# Side-chain replacements in a minibinder against a bacterial toxin

The target is a toxin from Bacteria candidate phyla, possibly a single domain of it.

Target sequence: MAFSIKFNEEKNQLLKATRRVSFEDVLEALKKKNLLADIAHPSQKHPRQQLYVVRIKDYAYAVPYITDTKKQEIFLKTIYPSRILTKIYLKGGNNEKNK

Starting minibinder: MEEFSEDEIIEELSKAIEVIKEEKFTDEKDLDDAAIFIIFLLKQMPKKEAKEAVKELSKIVDSIDDSEVSSFFKEVLKEVIEDKEEQ

Folding the sequences together gives this model.
């Protein structure tokens, strides 16, 4: 496989406690083709940061990540629940990435 | 096309900024994560609405006690406006 997915477990526990979401939820969404968007360069001034938008339980989440091509790793940084992205991608958006 | 109000975006990004203040940012990389979320959401807006949202978000950013964090987000909002002006 090209890339392994990693994350910080202490951050994962914080997300579970404060946002009721986990990096495991993101991994499951990626396996189940619930990836709504993959933005490789959302900012020219933050060129290493990339962004997934995923569906978890009919809600959209933004997931900043970075890629280490030398180690072939994707590192998930955090998870932002978003009502705006839910509207865009799930409740009125024209998103053709289903299943 | 999808319609959403600038008030909804301002509310969501304001909450994200307030969460950042409460979660004890200790690493500039955590600020970068918030930055790309903010930039991405504002890029979904038309230029005029994004400028109004940035104007309101700037008030919240100015209220941040930590001057390094405040300055960081001011540059993020400036980046959004510069990108909109070039498109």

All structures and binding effects described here come from computation, not from measurement.

## D32P

The replacement D32P is predicted to be strongly deleterious. In the starting design, the first incumbent, D32 in helix 2 hydrogen-bonds to target H46 and rests against target Q49. The variant has no reliably modelled binding position. Proline cannot make that side-chain hydrogen bond and may also distort the helix.

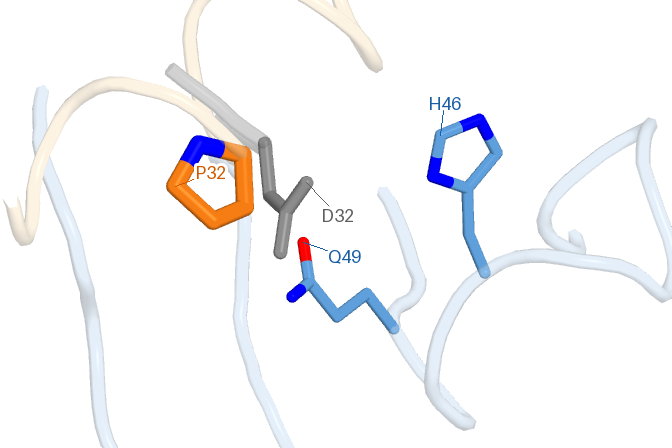
D32P beside target H46 and Q49, with the old side chain gray, the new one orange and target residues blue. Dashes in these pictures mark polar contacts in a single prediction; the discussion ignores those that don't recur across predictions.

## E2Q

E2Q is predicted to be neutral, and the incumbent stays. In the binder's N-terminal loop, E2 only grazes target K87 and G92, and glutamine is similarly remote from target K87 and I88. A charge this peripheral seems to contribute little.

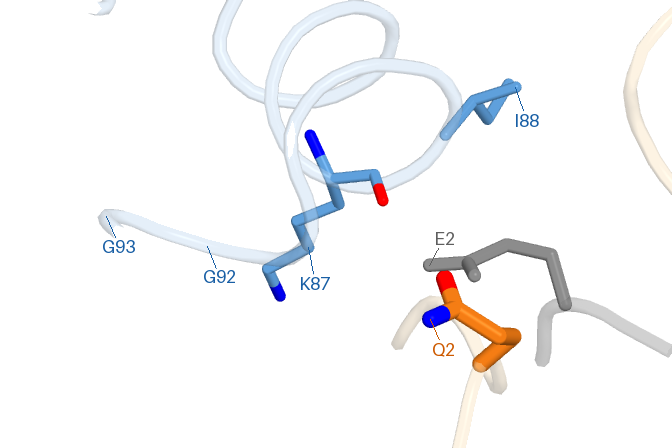
E2Q with target K87, I88, G92 and G93.

## E2M+F40W

Together, E2M and F40W are predicted to be highly deleterious. The binder's E2 is marginal to the interface, whereas F40, in helix 2, lies against a hydrophobic patch formed by target I39, L51, V53 and L85. The variant yields no dependable complex. Suspicion falls on the more central F40W, although this variant alone cannot separate the two.

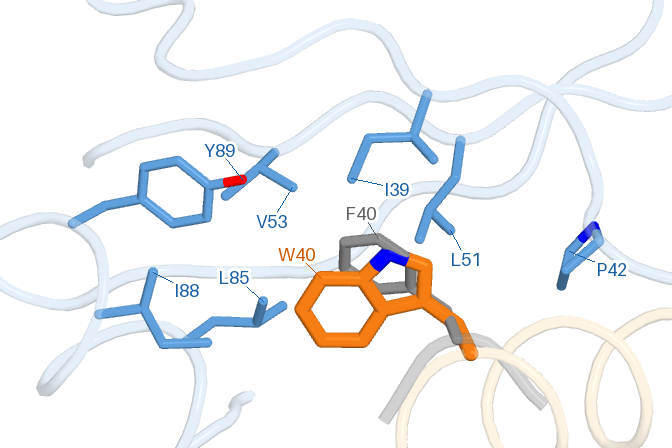
F40W in the double variant, with target I39, L51, V53 and L85.

## F40W

On its own, F40W is also predicted to be strongly deleterious. Again no convincing bound arrangement emerges, so the tryptophan is sufficient to explain the preceding result. The target's aliphatic patch accommodates a phenyl ring but probably lacks room for the larger indole.

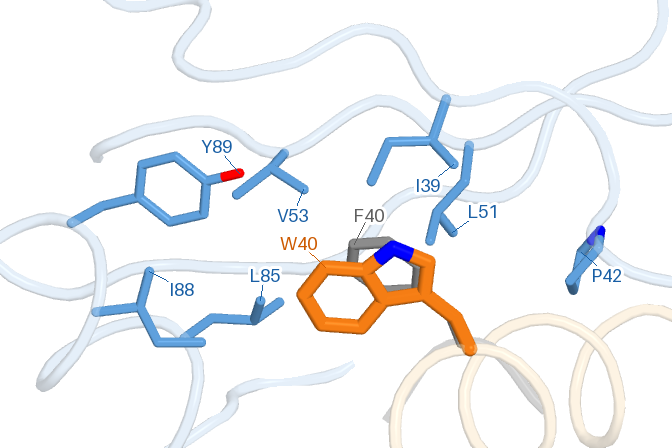
F40W alone, with target I39, L51, V53 and L85.

## F72Y

The predicted effect of F72Y is neutral, leaving the incumbent in place. F72, in helix 4, leans on target H46, and tyrosine keeps this contact while adding a hydrogen bond to it. Elsewhere, binder D30 gains a salt bridge with target K77, and binder A35 loses contact with H46. A new hydrogen bond need not bring a net gain, perhaps because its partners give up bonds to water.

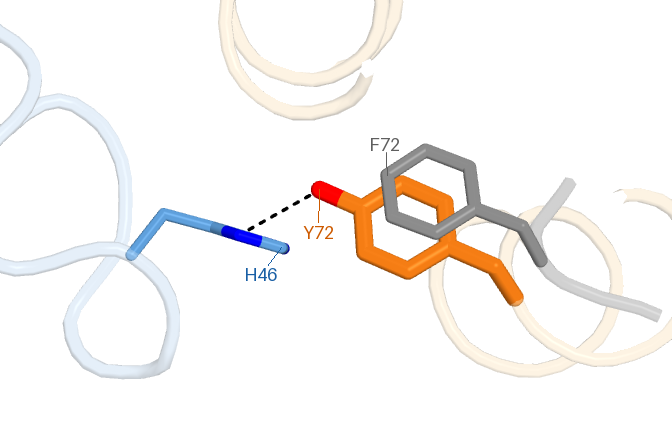
F72Y next to target H46.

## D33A

D33A is predicted to be deleterious. D33, in helix 2, sits against target P64, K77 and T78, but alanine no longer reaches T78. Contacts also change elsewhere: binder D30 pairs with target K77, while binder K43 loses its hydrogen bond to the backbone of target P42. Aspartate may suit this site through both its reach and its negative charge near a lysine.

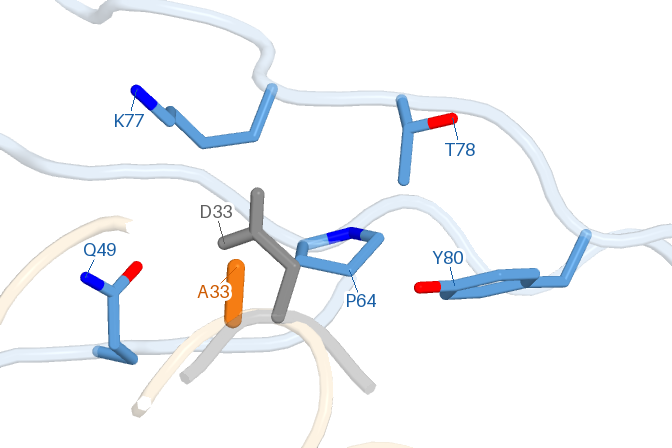
D33A with target P64, K77 and T78.

## L41T

L41T is predicted to be beneficial, and the variant becomes the incumbent. Leucine at this helix 2 position touches target I84 and L85, whereas threonine touches only I84. The contacts do not explain the gain, though a smaller side chain might ease crowding against the target's helix.

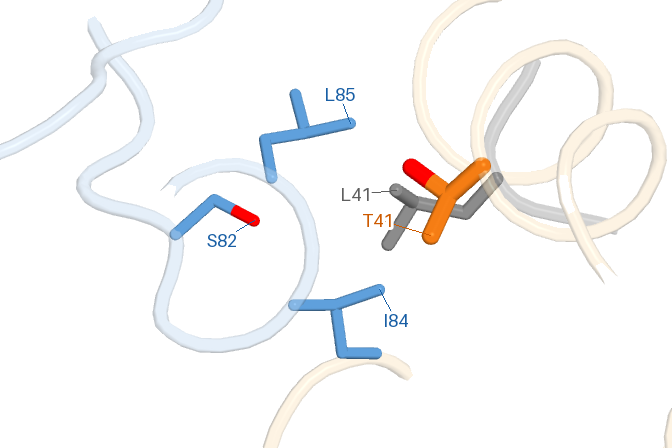
L41T beside target S82, I84 and L85.

## I36F

Against the new incumbent, I36F is predicted to be deleterious. I36, in helix 2, fits against target P42, Q49 and L51. Phenylalanine retains these and extends to target A40, H41 and Q50, but binder D32 loses its hydrogen bond to target H46 and its contact with Q49. The ring appears to win extra surface at the expense of its neighbour's fit.

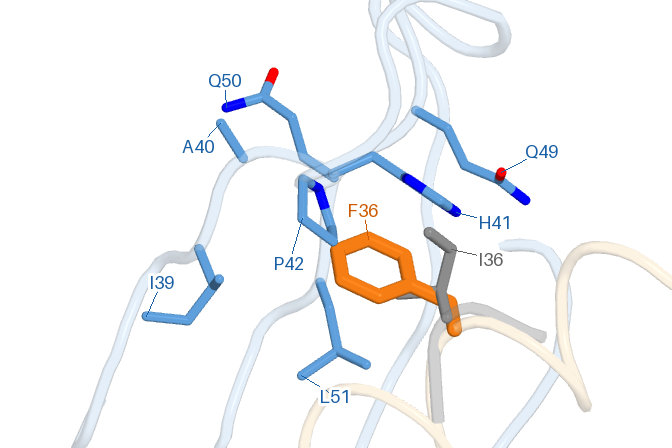
I36F among target A40, H41, P42, Q49, Q50 and L51.

## A34Y

A deleterious effect is predicted for A34Y. The backbone of A34, in helix 2, hydrogen-bonds to target Y80, and with tyrosine this bond gives way to packing against Y80. Binder I36 and F37 gain contacts, but F40 loses target V53 and F4 loses target K87. The bulky ring may alter how the helix is seated.

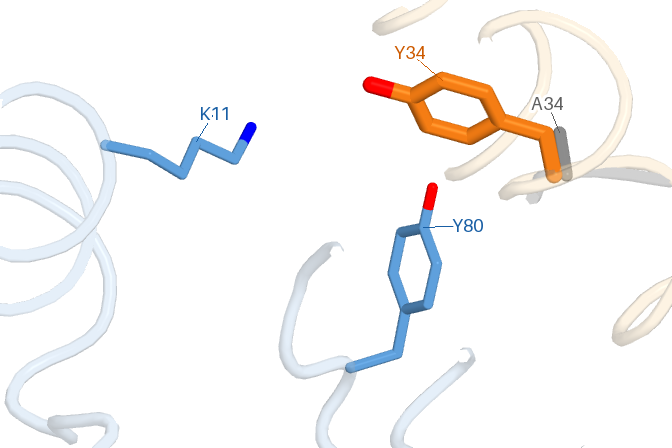
A34Y with target K11 and Y80.

## I36Y

I36Y is predicted to be severely deleterious. Tyrosine keeps isoleucine's contacts with target P42 and Q49 but loses L51. The hydrogen bond from binder D32 to target H46 disappears, as does the salt bridge between binder E82 and target K45. Both aromatic replacements thus disturb D32, suggesting that the site is too tight for a ring, and the polar hydroxyl may compound the problem.

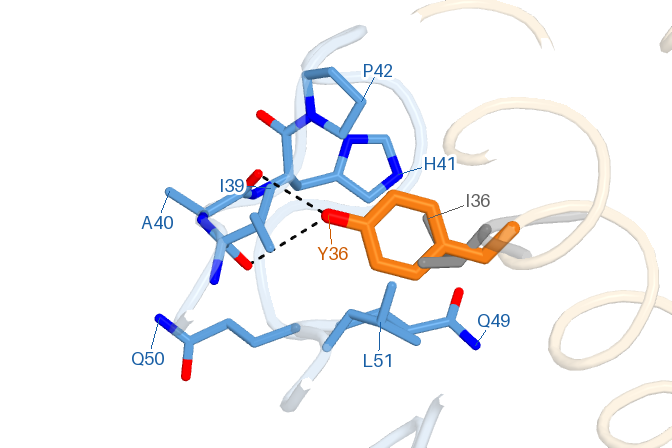
I36Y with target P42, Q49 and L51.

## F37I

The replacement F37I is predicted to be deleterious. In helix 2, F37 lies across target A62, Y80 and S82. Isoleucine exchanges S82 for target P64, and the backbone hydrogen bond from binder A34 to Y80 is lost, although binder E12 gains one to that residue. A branched aliphatic group probably matches this surface less well than a flat ring.

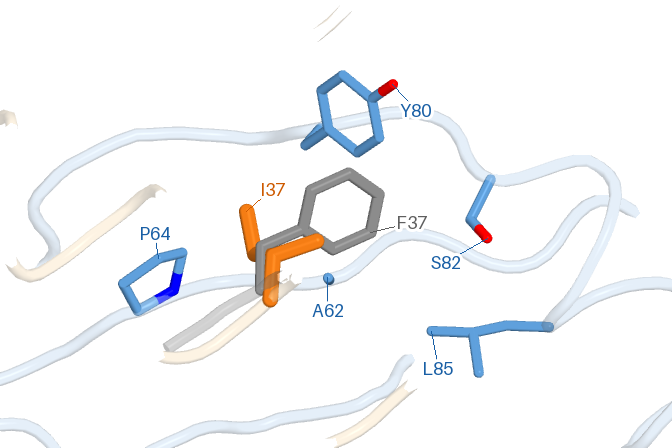
F37I with target A62, P64, Y80 and S82.

## D32G

For D32G, the prediction is strongly deleterious. Glycine removes the side chain that engages target H46 and Q49, and no bound position can be assigned with confidence. The agreement with D32P suggests that these contacts matter. However, glycine and proline both tend to destabilize helices, so the backbone may be responsible too.

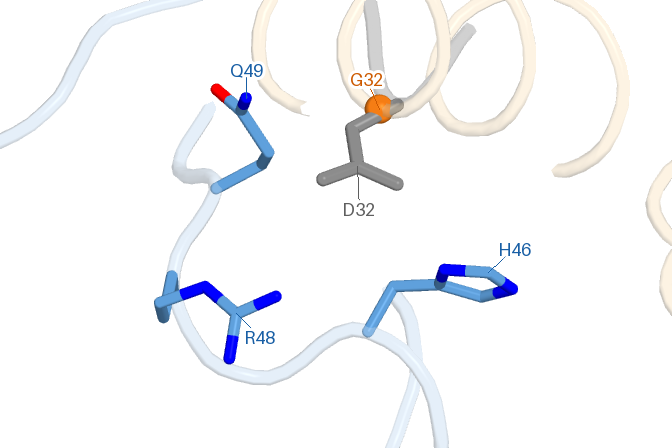
D32G laid onto the earlier design's pose, with target H46, R48 and Q49.

## K29S+D83W

The pair K29S+D83W is predicted to be beneficial and supplies the next incumbent. In helix 2, K29 hardly meets target K77, whereas serine hydrogen-bonds to it. Position 83, in binder helix 4, has no persistent target contact as either aspartate or tryptophan. Binder E2 also gains contact with target K87, and binder I36 with target H46. Removing a positive charge near K77 is a plausible reason for the gain, but neither replacement is tested alone, so neither can be credited.

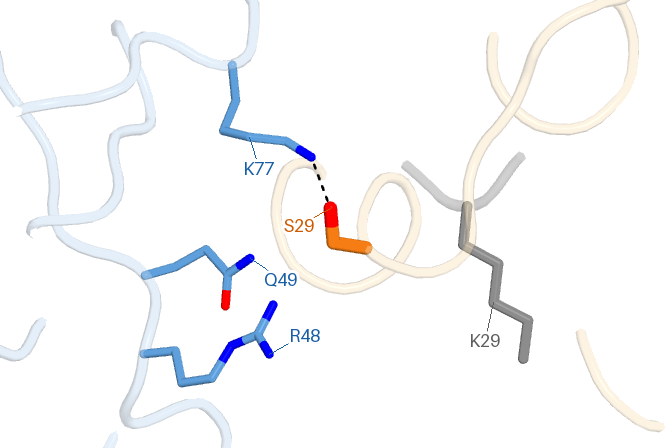
K29S with target R48, Q49 and K77, the old binder laid onto the new pose.

## F37W

F37W is predicted to be highly deleterious. The incumbent's phenylalanine covers target A62, Y80 and S82, but with tryptophan no trustworthy complex is obtained. Since isoleucine also fares poorly, the site seems to select for size and shape beyond hydrophobicity alone.

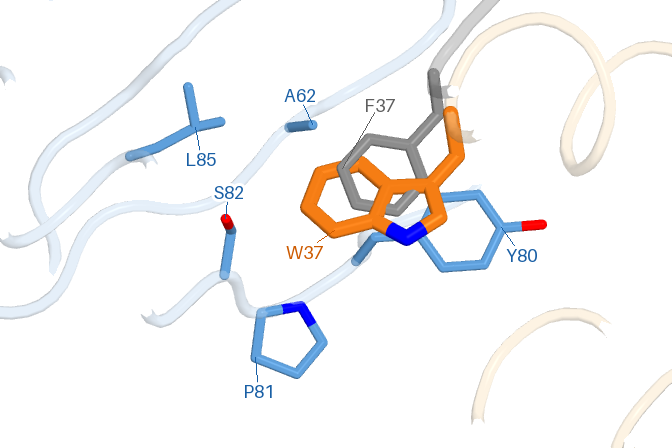
F37W with target A62, Y80 and S82.

## A16L

A16L is predicted to be strongly beneficial, and this variant takes over as incumbent. A16, in helix 1, touches target Y80, yet leucine makes no lasting target contact. Instead, binder V19 meets Y80, E11 packs against target R83, and E3 forms a backbone hydrogen bond with target K87. The binder's I9, E23 and D33 lose contacts with target I84, K11 and T78, respectively. The contacts give no direct explanation, but leucine may improve the binder's internal packing and so adjust helix 1.

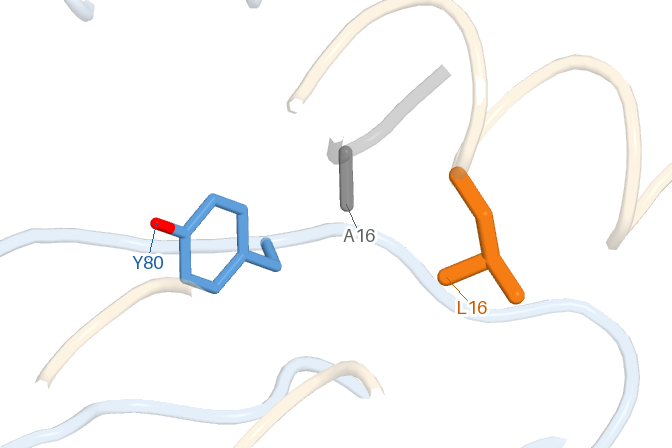
A16L near target Y80.

## A34Y revisited

In this incumbent, A34Y is again predicted to be deleterious. Alanine now only brushes target Y80, while tyrosine packs against it and hydrogen-bonds to target R19. The binder shifts, however, and despite gains elsewhere its V19 loses Y80 and its E8 and E11 lose their packing against target R83. In both backgrounds, the ring seems to displace better contacts than it makes.

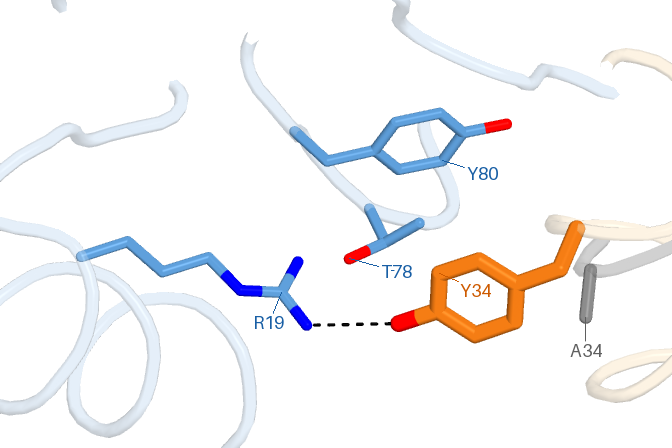
A34Y with target R19, T78 and Y80.

## The final design

The best design overall carries A16L+K29S+L41T+D83W. Its interface is modelled with confidence, and it is predicted to bind far better than the starting design.

Final sequence: MEEFSEDEIIEELSKLIEVIKEEKFTDESDLDDAAIFIIFTLKQMPKKEAKEAVKELSKIVDSIDDSEVSSFFKEVLKEVIEWKEEQ

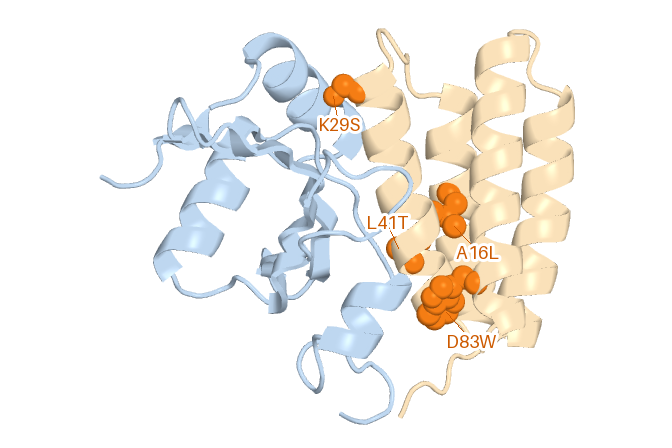
The final complex, with the target pale blue, the binder pale orange and the side chains that differ from the start as orange spheres.

## What the target wants from a binder

The predictions favor a closely fitted hydrophobic core on binder helix 2: isoleucine at 36 against target P42, Q49, L51 and P64, phenylalanine at 37 against target A62, Y80 and S82, and phenylalanine at 40 against target I39, L51 and L85. Small residues are preferred alongside, with alanine at 34 and threonine at 41.

Around this core, the modelled interface pairs acidic and polar binder residues with a basic target surface. Binder D32 engages target H46 and R48, while S29, D30 and D33 converge on target K77. The binder's E8, E12, E23, E79 and E82, none of them varied here, meet target K87, S82, R19, S43 and K45, respectively. Leucine is favored at binder position 16, apparently through an indirect effect, and positions 2 and 72 tolerate conservative changes.

The predictions argue against aromatic rings at 34 and 36, tryptophan at 37 or 40, isoleucine at 37, alanine at 33, and proline or glycine at 32. On this surface, they favor preserving the existing fit over adding contacts through bulk.